# Fitting a minibinder to a Bacillus DUF1878 protein

The surface this binder covers is mostly helical, a stretch of leucines, valines and aromatic rings bordered by acidic side chains. It belongs to a DUF1878 family protein from Bacillus, and the sequence here may be just one domain.

Target: MNLNGEKQEVFDLGIELYEFYAAEELKNTDPFFAAARMKLYKSVLALAVNHDDLNEEEMTKIESLEDYEKILSTLPNNHLARRYYQGFQNVTPIIKSCVMADFRVSMQQFWSLIEKVLEKDSD

Starting binder, 73 residues: QRRRSASRRLRRILIVLIEFAIDLVARNPHAHPEADRAFERLLRLLENNGAPPPELKEAERRYERVREEREAA

Structure prediction before any mutation:
Amino acid sequence: MNLNGEKQEVFDLGIELYEFYAAEELKNTDPFFAAARMKLYKSVLALAVNHDDLNEEEMTKIESLEDYEKILSTLPNNHLARRYYQGFQNVTPIIKSCVMADFRVSMQQFWSLIEKVLEKDSD
Amino acid sequence: QRRRSASRRLRRILIVLIEFAIDLVARNPHAHPEADRAFERLLRLLENNGAPPPELKEAERRYERVREEREAA
């Protein structure tokens, strides 16, 4: 694992917030969907924290798992984002389809916040 | 240059997580000590990554206002 002290702390805090958010927002959601969302979220967060050249604006354009997989394919096989994504790939196709639809809705909230931050930093 | 870009990226992620914590408190009917702890740790990390004091104070005021509104409801 290649996260250093501050990146590791940010990753851990992001996981904690999401786990609590999932527990509060998804009380009536099937636990398998919640677990699959968590694996995908962990993959995305690991990529964001541990990829110096990542363009956050391009992440807001992810419409499919194929789009995300193309990004991951540029990383070493032992990259934390790829390792978390492997856990997600093992779920059934039906669960993947449901999680992907829900991913767009939930992650749009996350990406909207990123876009707000990027507007402050752009010209 | 890469060090500056990496620091700006981490700062951006911290701001996103702070907004996520604020949204969590605003959406939930109960006080959540876990969110309070996460918010405090995120503020310290954001300060360590160069956020000026007025920005930190504004984030703190927004969080406290949301908490007060939830408790009053």
């Amino acid at each position: 694992m290649n996260l250093n002290g501050e990146k590791q702390e940010v990753f851990d805090l992001g996981i904690e917030l999401y786990e609590f958010y999932a527990a509060e927002e998804l009380k009536n959601t099937d636990p398998f969907f919640a677990a699959a969302r968590m694996k995908l979220y962990k993959s995305v967060l690991a990529l964001a924290v541990n990829h110096d050249d990542l363009n956050e604006e391009e992440m807001t354009k992810i419409e499919s798992l194929e789009d995300y997989e193309k990004i991951l394919s540029t990383l070493p096989n032992n990259h934390l984002a790829r390792r978390y994504y492997q856990g997600f790939q093992n779920v059934t196709p039906i669960i993947k389809s449901c999680v992907m639809a829900d991913f767009r809705v939930s992650m749009q909230q996350f990406w909207s916040l990123i876009e707000k931050v990027l507007e402050k930093d752009s010209d | 240059q890469r060090r500056r870009s990496a620091s700006r990226r981490l700062r951006r992620i911290l701001i996103v997580l702070i907004e996520f914590a604020i949204d969590l408190v605003a959406r939930n009917p109960h006080a959540h000590p876990e969110a309070d702890r996460a918010f405090e740790r995120l503020l310290r990390l954001l300060e360590n990554n160069g956020a000026p004091p007025p920005e930190l104070k504004e984030a703190e005021r927004r969080y406290e206002r949301v908490r007060e509104e939830r408790e009053a409801a």

Every structure and binding outcome below comes from computation, with nothing measured. Each mutant is built on the best design so far, the incumbent, and compared with it. Replacements are always in the binder.

## The contact faces of helices 1 and 2

We begin with p.Arg9Gln/p.Glu19Val, both in helix 1. Arg9 hydrogen-bonds to the backbone of target His51, packs against His51 and Leu54, and forms a salt bridge with Glu56, while Glu19 rests on target Leu113. This mutant is predicted to bind less favorably than the incumbent. No reliable pose emerges. Glutamine lacks arginine's charge and reach, which may matter, though valine could share the blame.

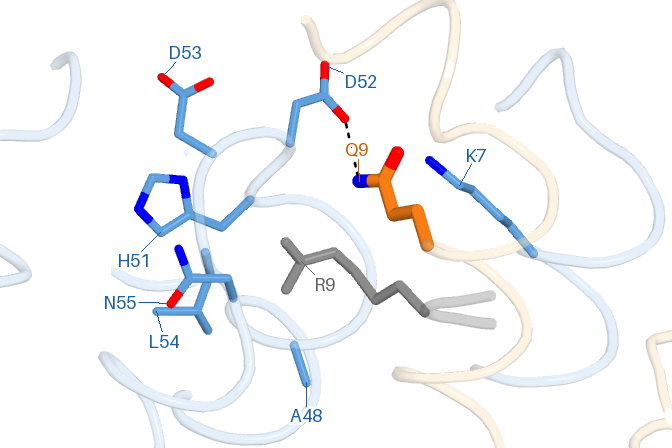
The p.Arg9Gln site near target His51 and Leu54, with the old side chain gray, the new one orange and target residues blue. Here and below, any dashes link polar atoms that lie close in one sampled model; the text counts only contacts that most of the models share.

In p.Leu10Tyr/p.Ala38Met/p.Arg41Tyr, Leu10 of helix 1 starts against target Glu6 and Val10. On helix 2, Ala38 touches target Leu17, and Arg41 pairs with target Glu9 and leans on Leu13. The combination is a large predicted setback for binding. Its placement is uncertain, perhaps because it adds bulk while removing a salt bridge.

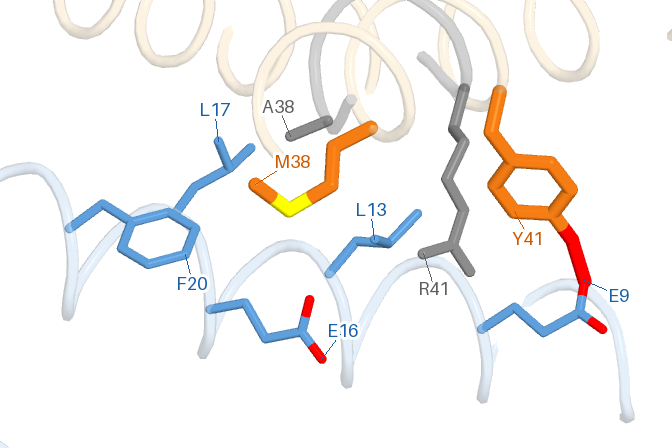
The p.Ala38Met/p.Arg41Tyr sites beside target Glu9, Leu13 and Leu17.

Next comes p.Leu17Ala/p.Arg37Tyr/p.Leu42Met. Binder Leu17 lies over target Gly14, while on helix 2 Arg37 grazes target Glu16 and Leu42 meets target Leu13. The modelled interface is much less stable, with no dependable pose. Glycine leaves a hollow on a helix that leucine can fill and alanine probably cannot.

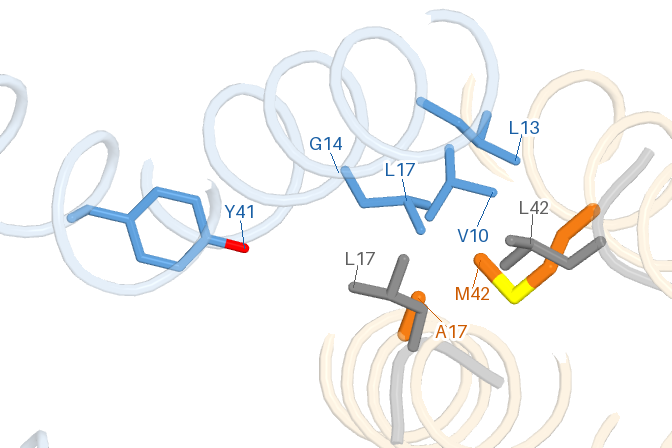
The p.Leu17Ala/p.Leu42Met sites with target Leu13 and Gly14.

The mutant p.Ile13Tyr/p.Leu14Trp/p.Leu24Tyr puts aromatic rings along helix 1. Ile13 contacts target Ala48, Leu14 contacts target Val10, and Leu24 contacts target Phe20 and Tyr21. Computed binding is far less favorable than the incumbent's, and the binder finds no convincing position. The rings may be too large for this closely packed face.

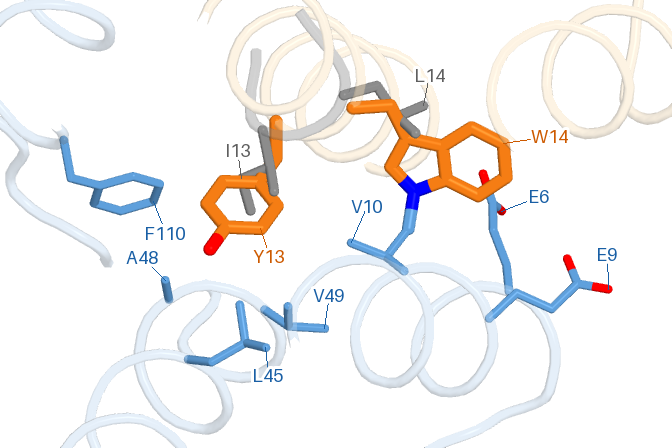
The p.Ile13Tyr/p.Leu14Trp sites near target Val10 and Ala48.

With p.Glu19Val/p.Phe20Ala/p.Arg70Ala, the affected contacts are Glu19 with target Leu113 and binder Phe20 with target Leu17, Tyr18 and Tyr21. Arg70, on helix 3, has no lasting partner. These replacements are predicted to set binding back severely, and the pose is unresolved. Losing the phenyl ring is an obvious suspect, although Val19 also appeared in the first mutant.

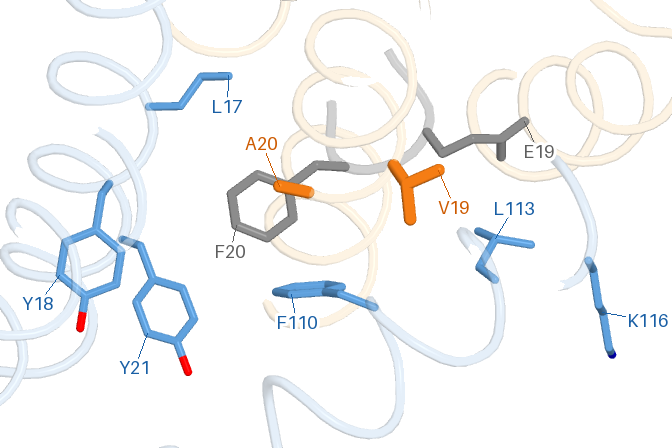
The p.Glu19Val/p.Phe20Ala sites with target Leu17, Tyr18, Tyr21 and Leu113.

## Along helix 1 and into the loops

In p.Arg12Lys/p.His32Val, Arg12 begins salt-bridged to target Glu56 and packed against Val117 and Leu118. Loop residue His32 makes no regular contact. The computed interface is about as stable as before, so the incumbent stays. Lys12 touches target Glu56 and Val117 and pairs with Asp121, while Val32 remains unengaged. Keeping a long, positive side chain seems sufficient here.

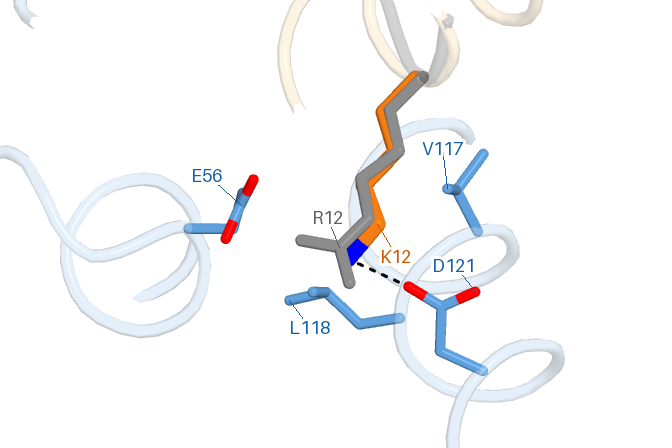
The p.Arg12Lys site among target Glu56, Val117, Leu118 and Asp121.

The mutant p.Ala6His/p.Arg9Phe/p.Glu19Thr changes Ala6, a loop residue with no steady partner, along with Arg9 at target His51, Leu54 and Glu56, and Glu19 at target Leu113. It is predicted to bind far less favorably, with no trustworthy pose. Phenylalanine cannot reproduce arginine's polar bonds. Threonine, like valine, also branches next to the backbone, which may strain the helix at position 19.

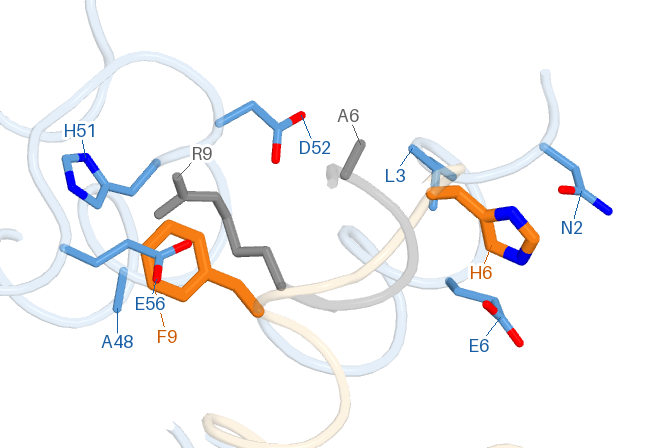
The p.Ala6His/p.Arg9Phe sites near target His51 and Glu56.

For p.Leu10Glu/p.Asp23Tyr, Leu10 starts against target Glu6 and Val10, and Asp23, farther along helix 1, has no consistent contact. The pair is a predicted improvement and becomes the incumbent. Tyr23 reaches target Gln109, and binder Phe20 trades target Tyr18 and Tyr21 for Tyr41 and Met107. Binder Arg27 loses a hydrogen bond to target Tyr21. Glu10 sits near the like charge of target Glu6, so the new packing is the easier explanation, though neither replacement is tested alone.

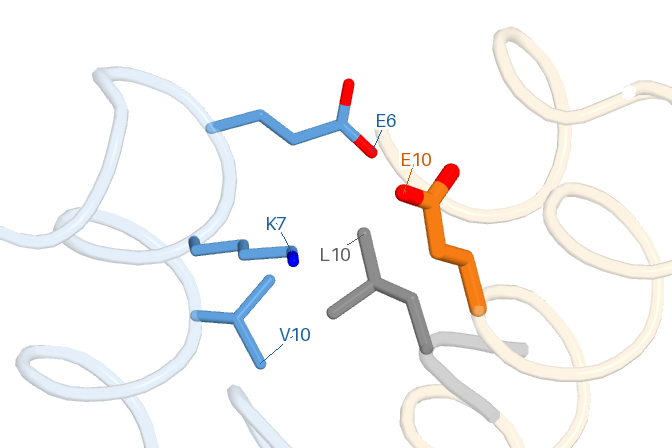
The p.Leu10Glu site beside target Glu6, Lys7 and Val10.

Now consider p.Ile13Val/p.Asn28Leu. Ile13 at this stage touches target Ala48, Val49 and His51, and loop residue Asn28 touches target Phe20 and Glu24. The modelled interface is more stable, and both replacements carry forward. Val13 fits against target Ala48 and Val117, while Leu28 only brushes asparagine's old partners. Binder Ser5 gains target Asp121, and binder Pro29 gains target Glu24. Given the earlier tyrosine mutant, position 13 may prefer a compact side chain.

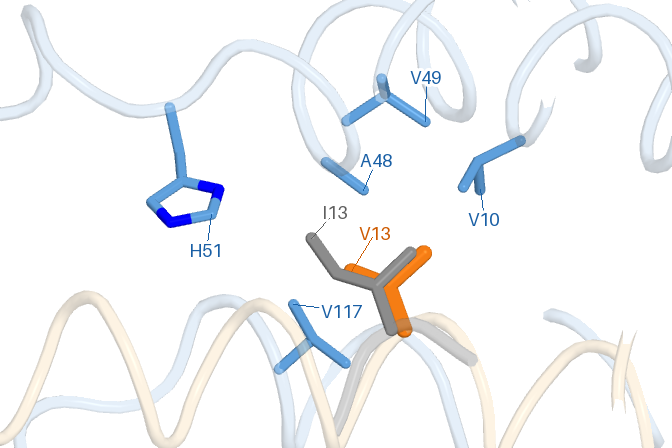
The p.Ile13Val site with target Ala48, Val49, His51 and Val117.

## The side facing the target's C-terminal helix

In p.Arg12Ile/p.Glu34Asp, Arg12 now lies on target Val117 and pairs with Asp121, and Glu34 of helix 2 rests on target Phe20. Simulations predict much less favorable binding than the incumbent's. The binder shifts, bringing Ile12 against target Glu56, Met59 and Ile114, while Asp34 keeps glutamate's contact. The lost salt bridge may have helped hold helix 1 in register.

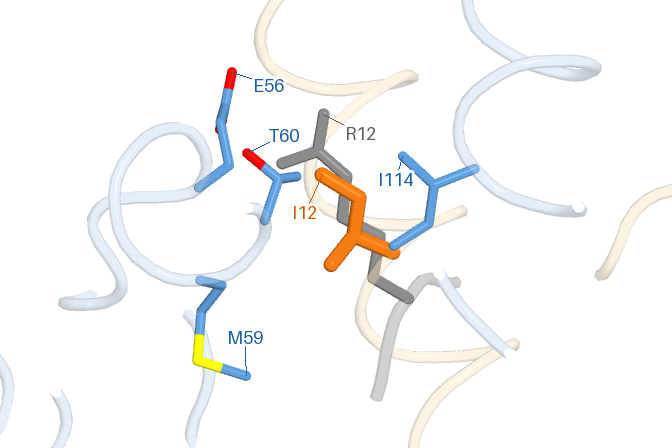
The p.Arg12Ile site near target Glu56, Met59 and Ile114, with the old binder laid onto the new pose.

The mutant p.Ser5Ala/p.Arg12Lys alters two neighbors of target Asp121: Ser5 touches it, and Arg12 pairs with it while lying on target Val117. The change is a predicted setback. Ala5 has no stable partner, and Lys12 keeps only the valine contact. Lysine was tolerated earlier, when it formed the salt bridge, so that pairing may matter more than charge alone.

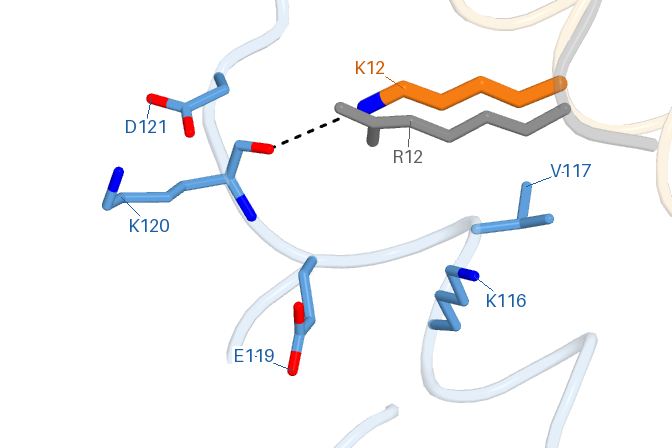
The p.Arg12Lys site beside target Val117 and Asp121.

With p.Arg3Ser/p.Glu19Gln, loop residue Arg3 has no regular partner and Glu19 lies against target Leu113. The interface is predicted to be about equally stable, and the incumbent is kept. Ser3 stays unengaged and Gln19 preserves the leucine contact, suggesting that shape counts for more than charge there. Binder Ser5 leaves target Asp121 with no evident penalty.

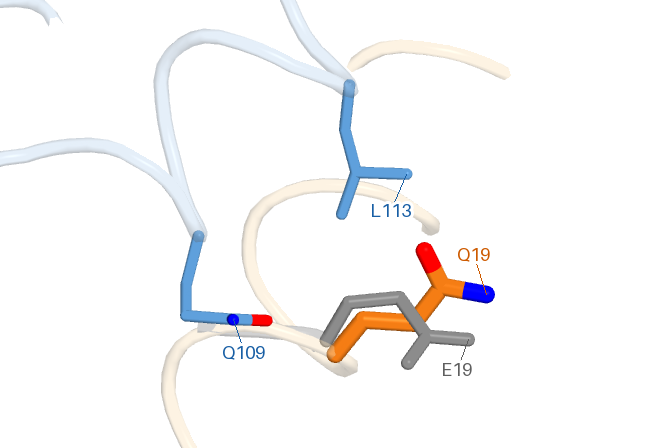
The p.Glu19Gln site with target Gln109 and Leu113.

In p.Arg12Ile/p.Ile22Asn, Arg12 again starts at target Val117 and Asp121, while Ile22 of helix 1 has no persistent target contact. Modelled binding is far less favorable. Ile12 packs against target Ile114, Val117 and Leu118, and binder Arg8 picks up the salt bridge to target Asp121, so a missing bridge cannot be the whole story. Position 12 may need its own charge, or Asn22, still away from the target, may weaken the binder's fold.

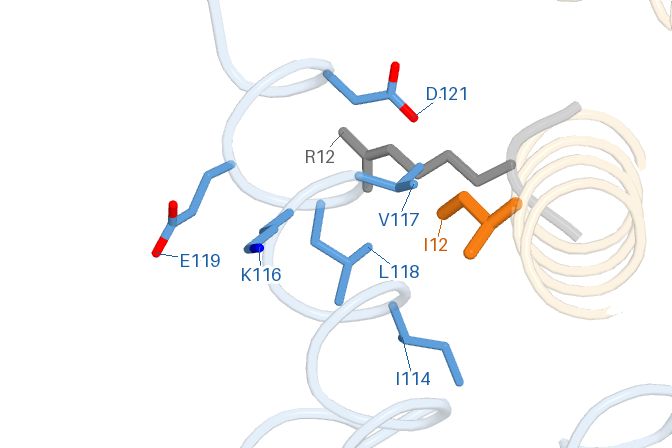
The p.Arg12Ile site among target Ile114, Val117, Leu118 and Asp121.

## The acidic borders and the hydrophobic center

Where helix 1 runs into the loop, p.Arg27Gly/p.Pro29Ala replaces Arg27, salt-bridged to target Glu25, and Pro29, which rests on target Glu24. This is a major setback for predicted binding. Neither new residue holds a target contact. Adding glycine and removing proline probably also loosens the turn.

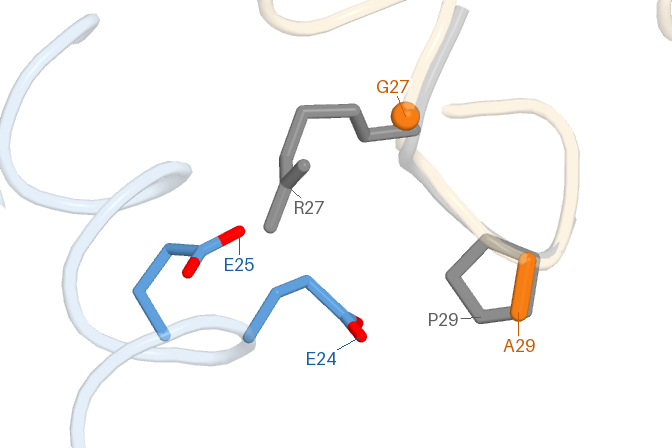
The p.Arg27Gly/p.Pro29Ala sites beside target Glu24 and Glu25.

For p.Arg9His/p.Val16Ile/p.Leu24Tyr, Arg9 starts against target His51, Val16 among target Phe110, Leu113, Ile114 and Val117, and Leu24 on target Leu17 and Tyr21. The computed interface is much less stable. In a shifted pose, His9 hydrogen-bonds to the backbone of target Ala48, Ile16 retains only target Phe110 and Ile114, and Tyr24 only target Tyr21. Extra bulk at 16 and 24 may push the helix out of place.

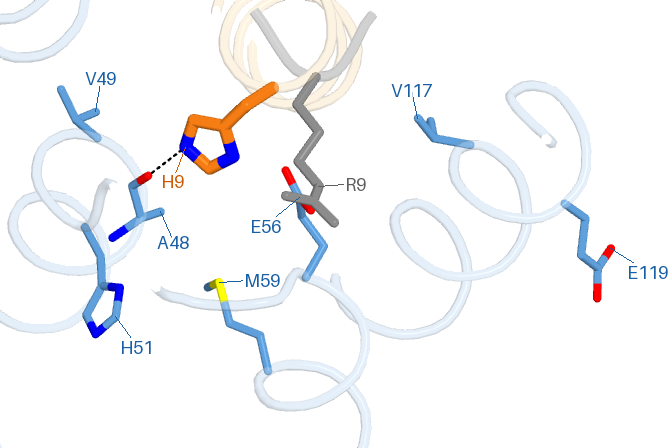
The p.Arg9His site near target Ala48, His51 and Glu56.

In p.Gln1Met/p.Val16Thr/p.Ala35Leu, Gln1 has no steady partner, Val16 sits among target Phe110, Leu113, Ile114 and Val117, and Ala35 of helix 2 touches target Phe20. The mutant is predicted to bind more favorably and takes over as incumbent. Met1 stays free, and Thr16, similar in shape to valine, keeps all those neighbors except target Val117. Leu35 packs on target Phe20, now joined by binder Leu28. Better coverage of that ring may explain the gain, though no replacement is isolated.

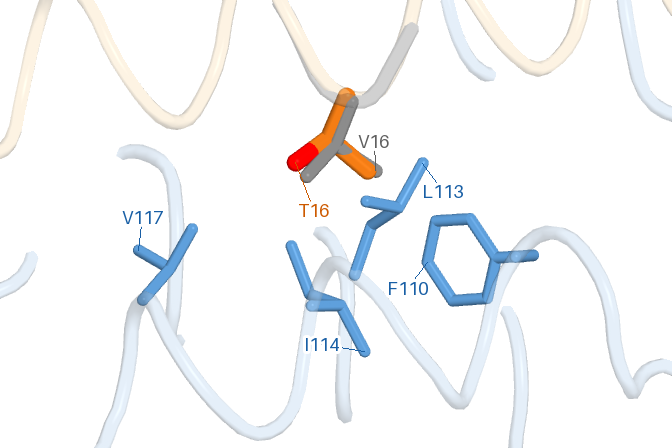
The p.Val16Thr site among target Phe110, Leu113, Ile114 and Val117.

The mutant p.Arg8Asn/p.Glu10Lys/p.Leu45Asn changes Arg8, paired with target Asp121, Glu10, close to target Glu6, and Leu45 of helix 2, packed against target Glu6 and Glu9. Predicted binding suffers a large setback, and no pose is reliable. Lysine might seem a natural partner for the nearby acid, but any benefit is apparently outweighed by the lost salt bridge and packing.

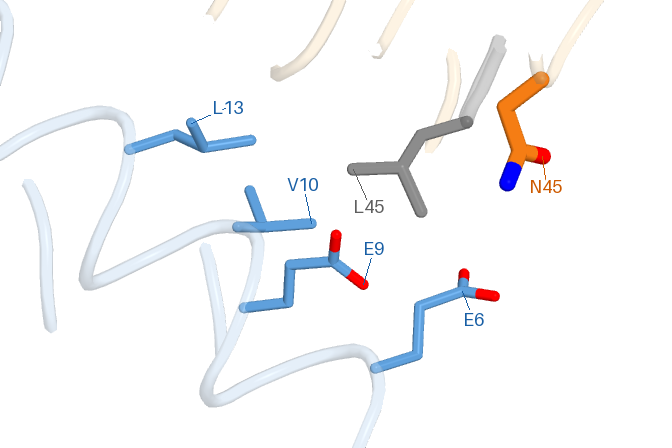
The p.Leu45Asn site near target Glu6 and Glu9, with the mutant laid onto the earlier design's pose.

## What this surface asks of a binder

The best design carries p.Gln1Met/p.Leu10Glu/p.Ile13Val/p.Val16Thr/p.Asp23Tyr/p.Asn28Leu/p.Ala35Leu. Its predicted binding is far better than the starting binder's, and its interface is modelled with confidence.

Final binder: MRRRSASRRERRVLITLIEFAIYLVARLPHAHPELDRAFERLLRLLENNGAPPPELKEAERRYERVREEREAA

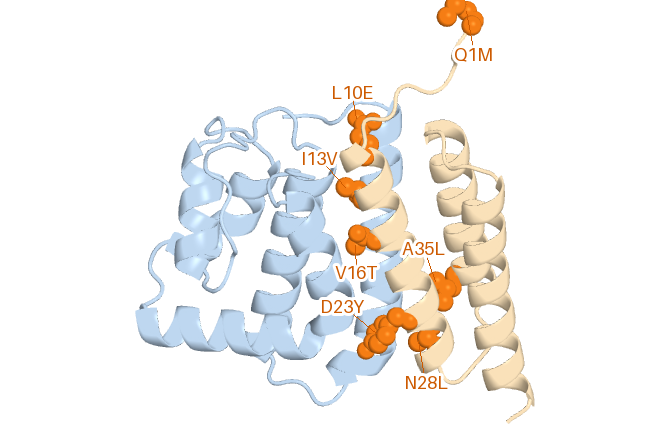
The whole final complex, with the target pale blue, the binder pale orange and side chains that differ from the start as orange spheres.

The predictions favor a closely fitted helix 1, although every mutant combines replacements, so individual preferences remain inferences. Binder positions 13 and 16 suit compact side chains, facing target Ala48 and Val117 and target Phe110, Leu113 and Ile114, respectively. Binder Leu17 covers target Gly14, and binder Phe20 nests among target Leu17, Tyr21, Tyr41, Met107 and Phe110. Binder Tyr23 extends the interface to target Gln109, while leucines at 28 and 35 cover target Phe20.

Around that center, the models favor arginines facing the target's acids: binder positions 8 and 12 with Asp121, 9 with Glu56, 27 with Glu25, and 41 with Glu9. Binder position 19 accepts glutamate or glutamine against target Leu113, and position 10 tolerates glutamate.

The changes to avoid, on these predictions, are removing those positive charges, trimming binder Leu17 or Phe20 to alanine, placing valine or threonine at 19, and crowding positions 13, 14 and 24 with aromatic rings.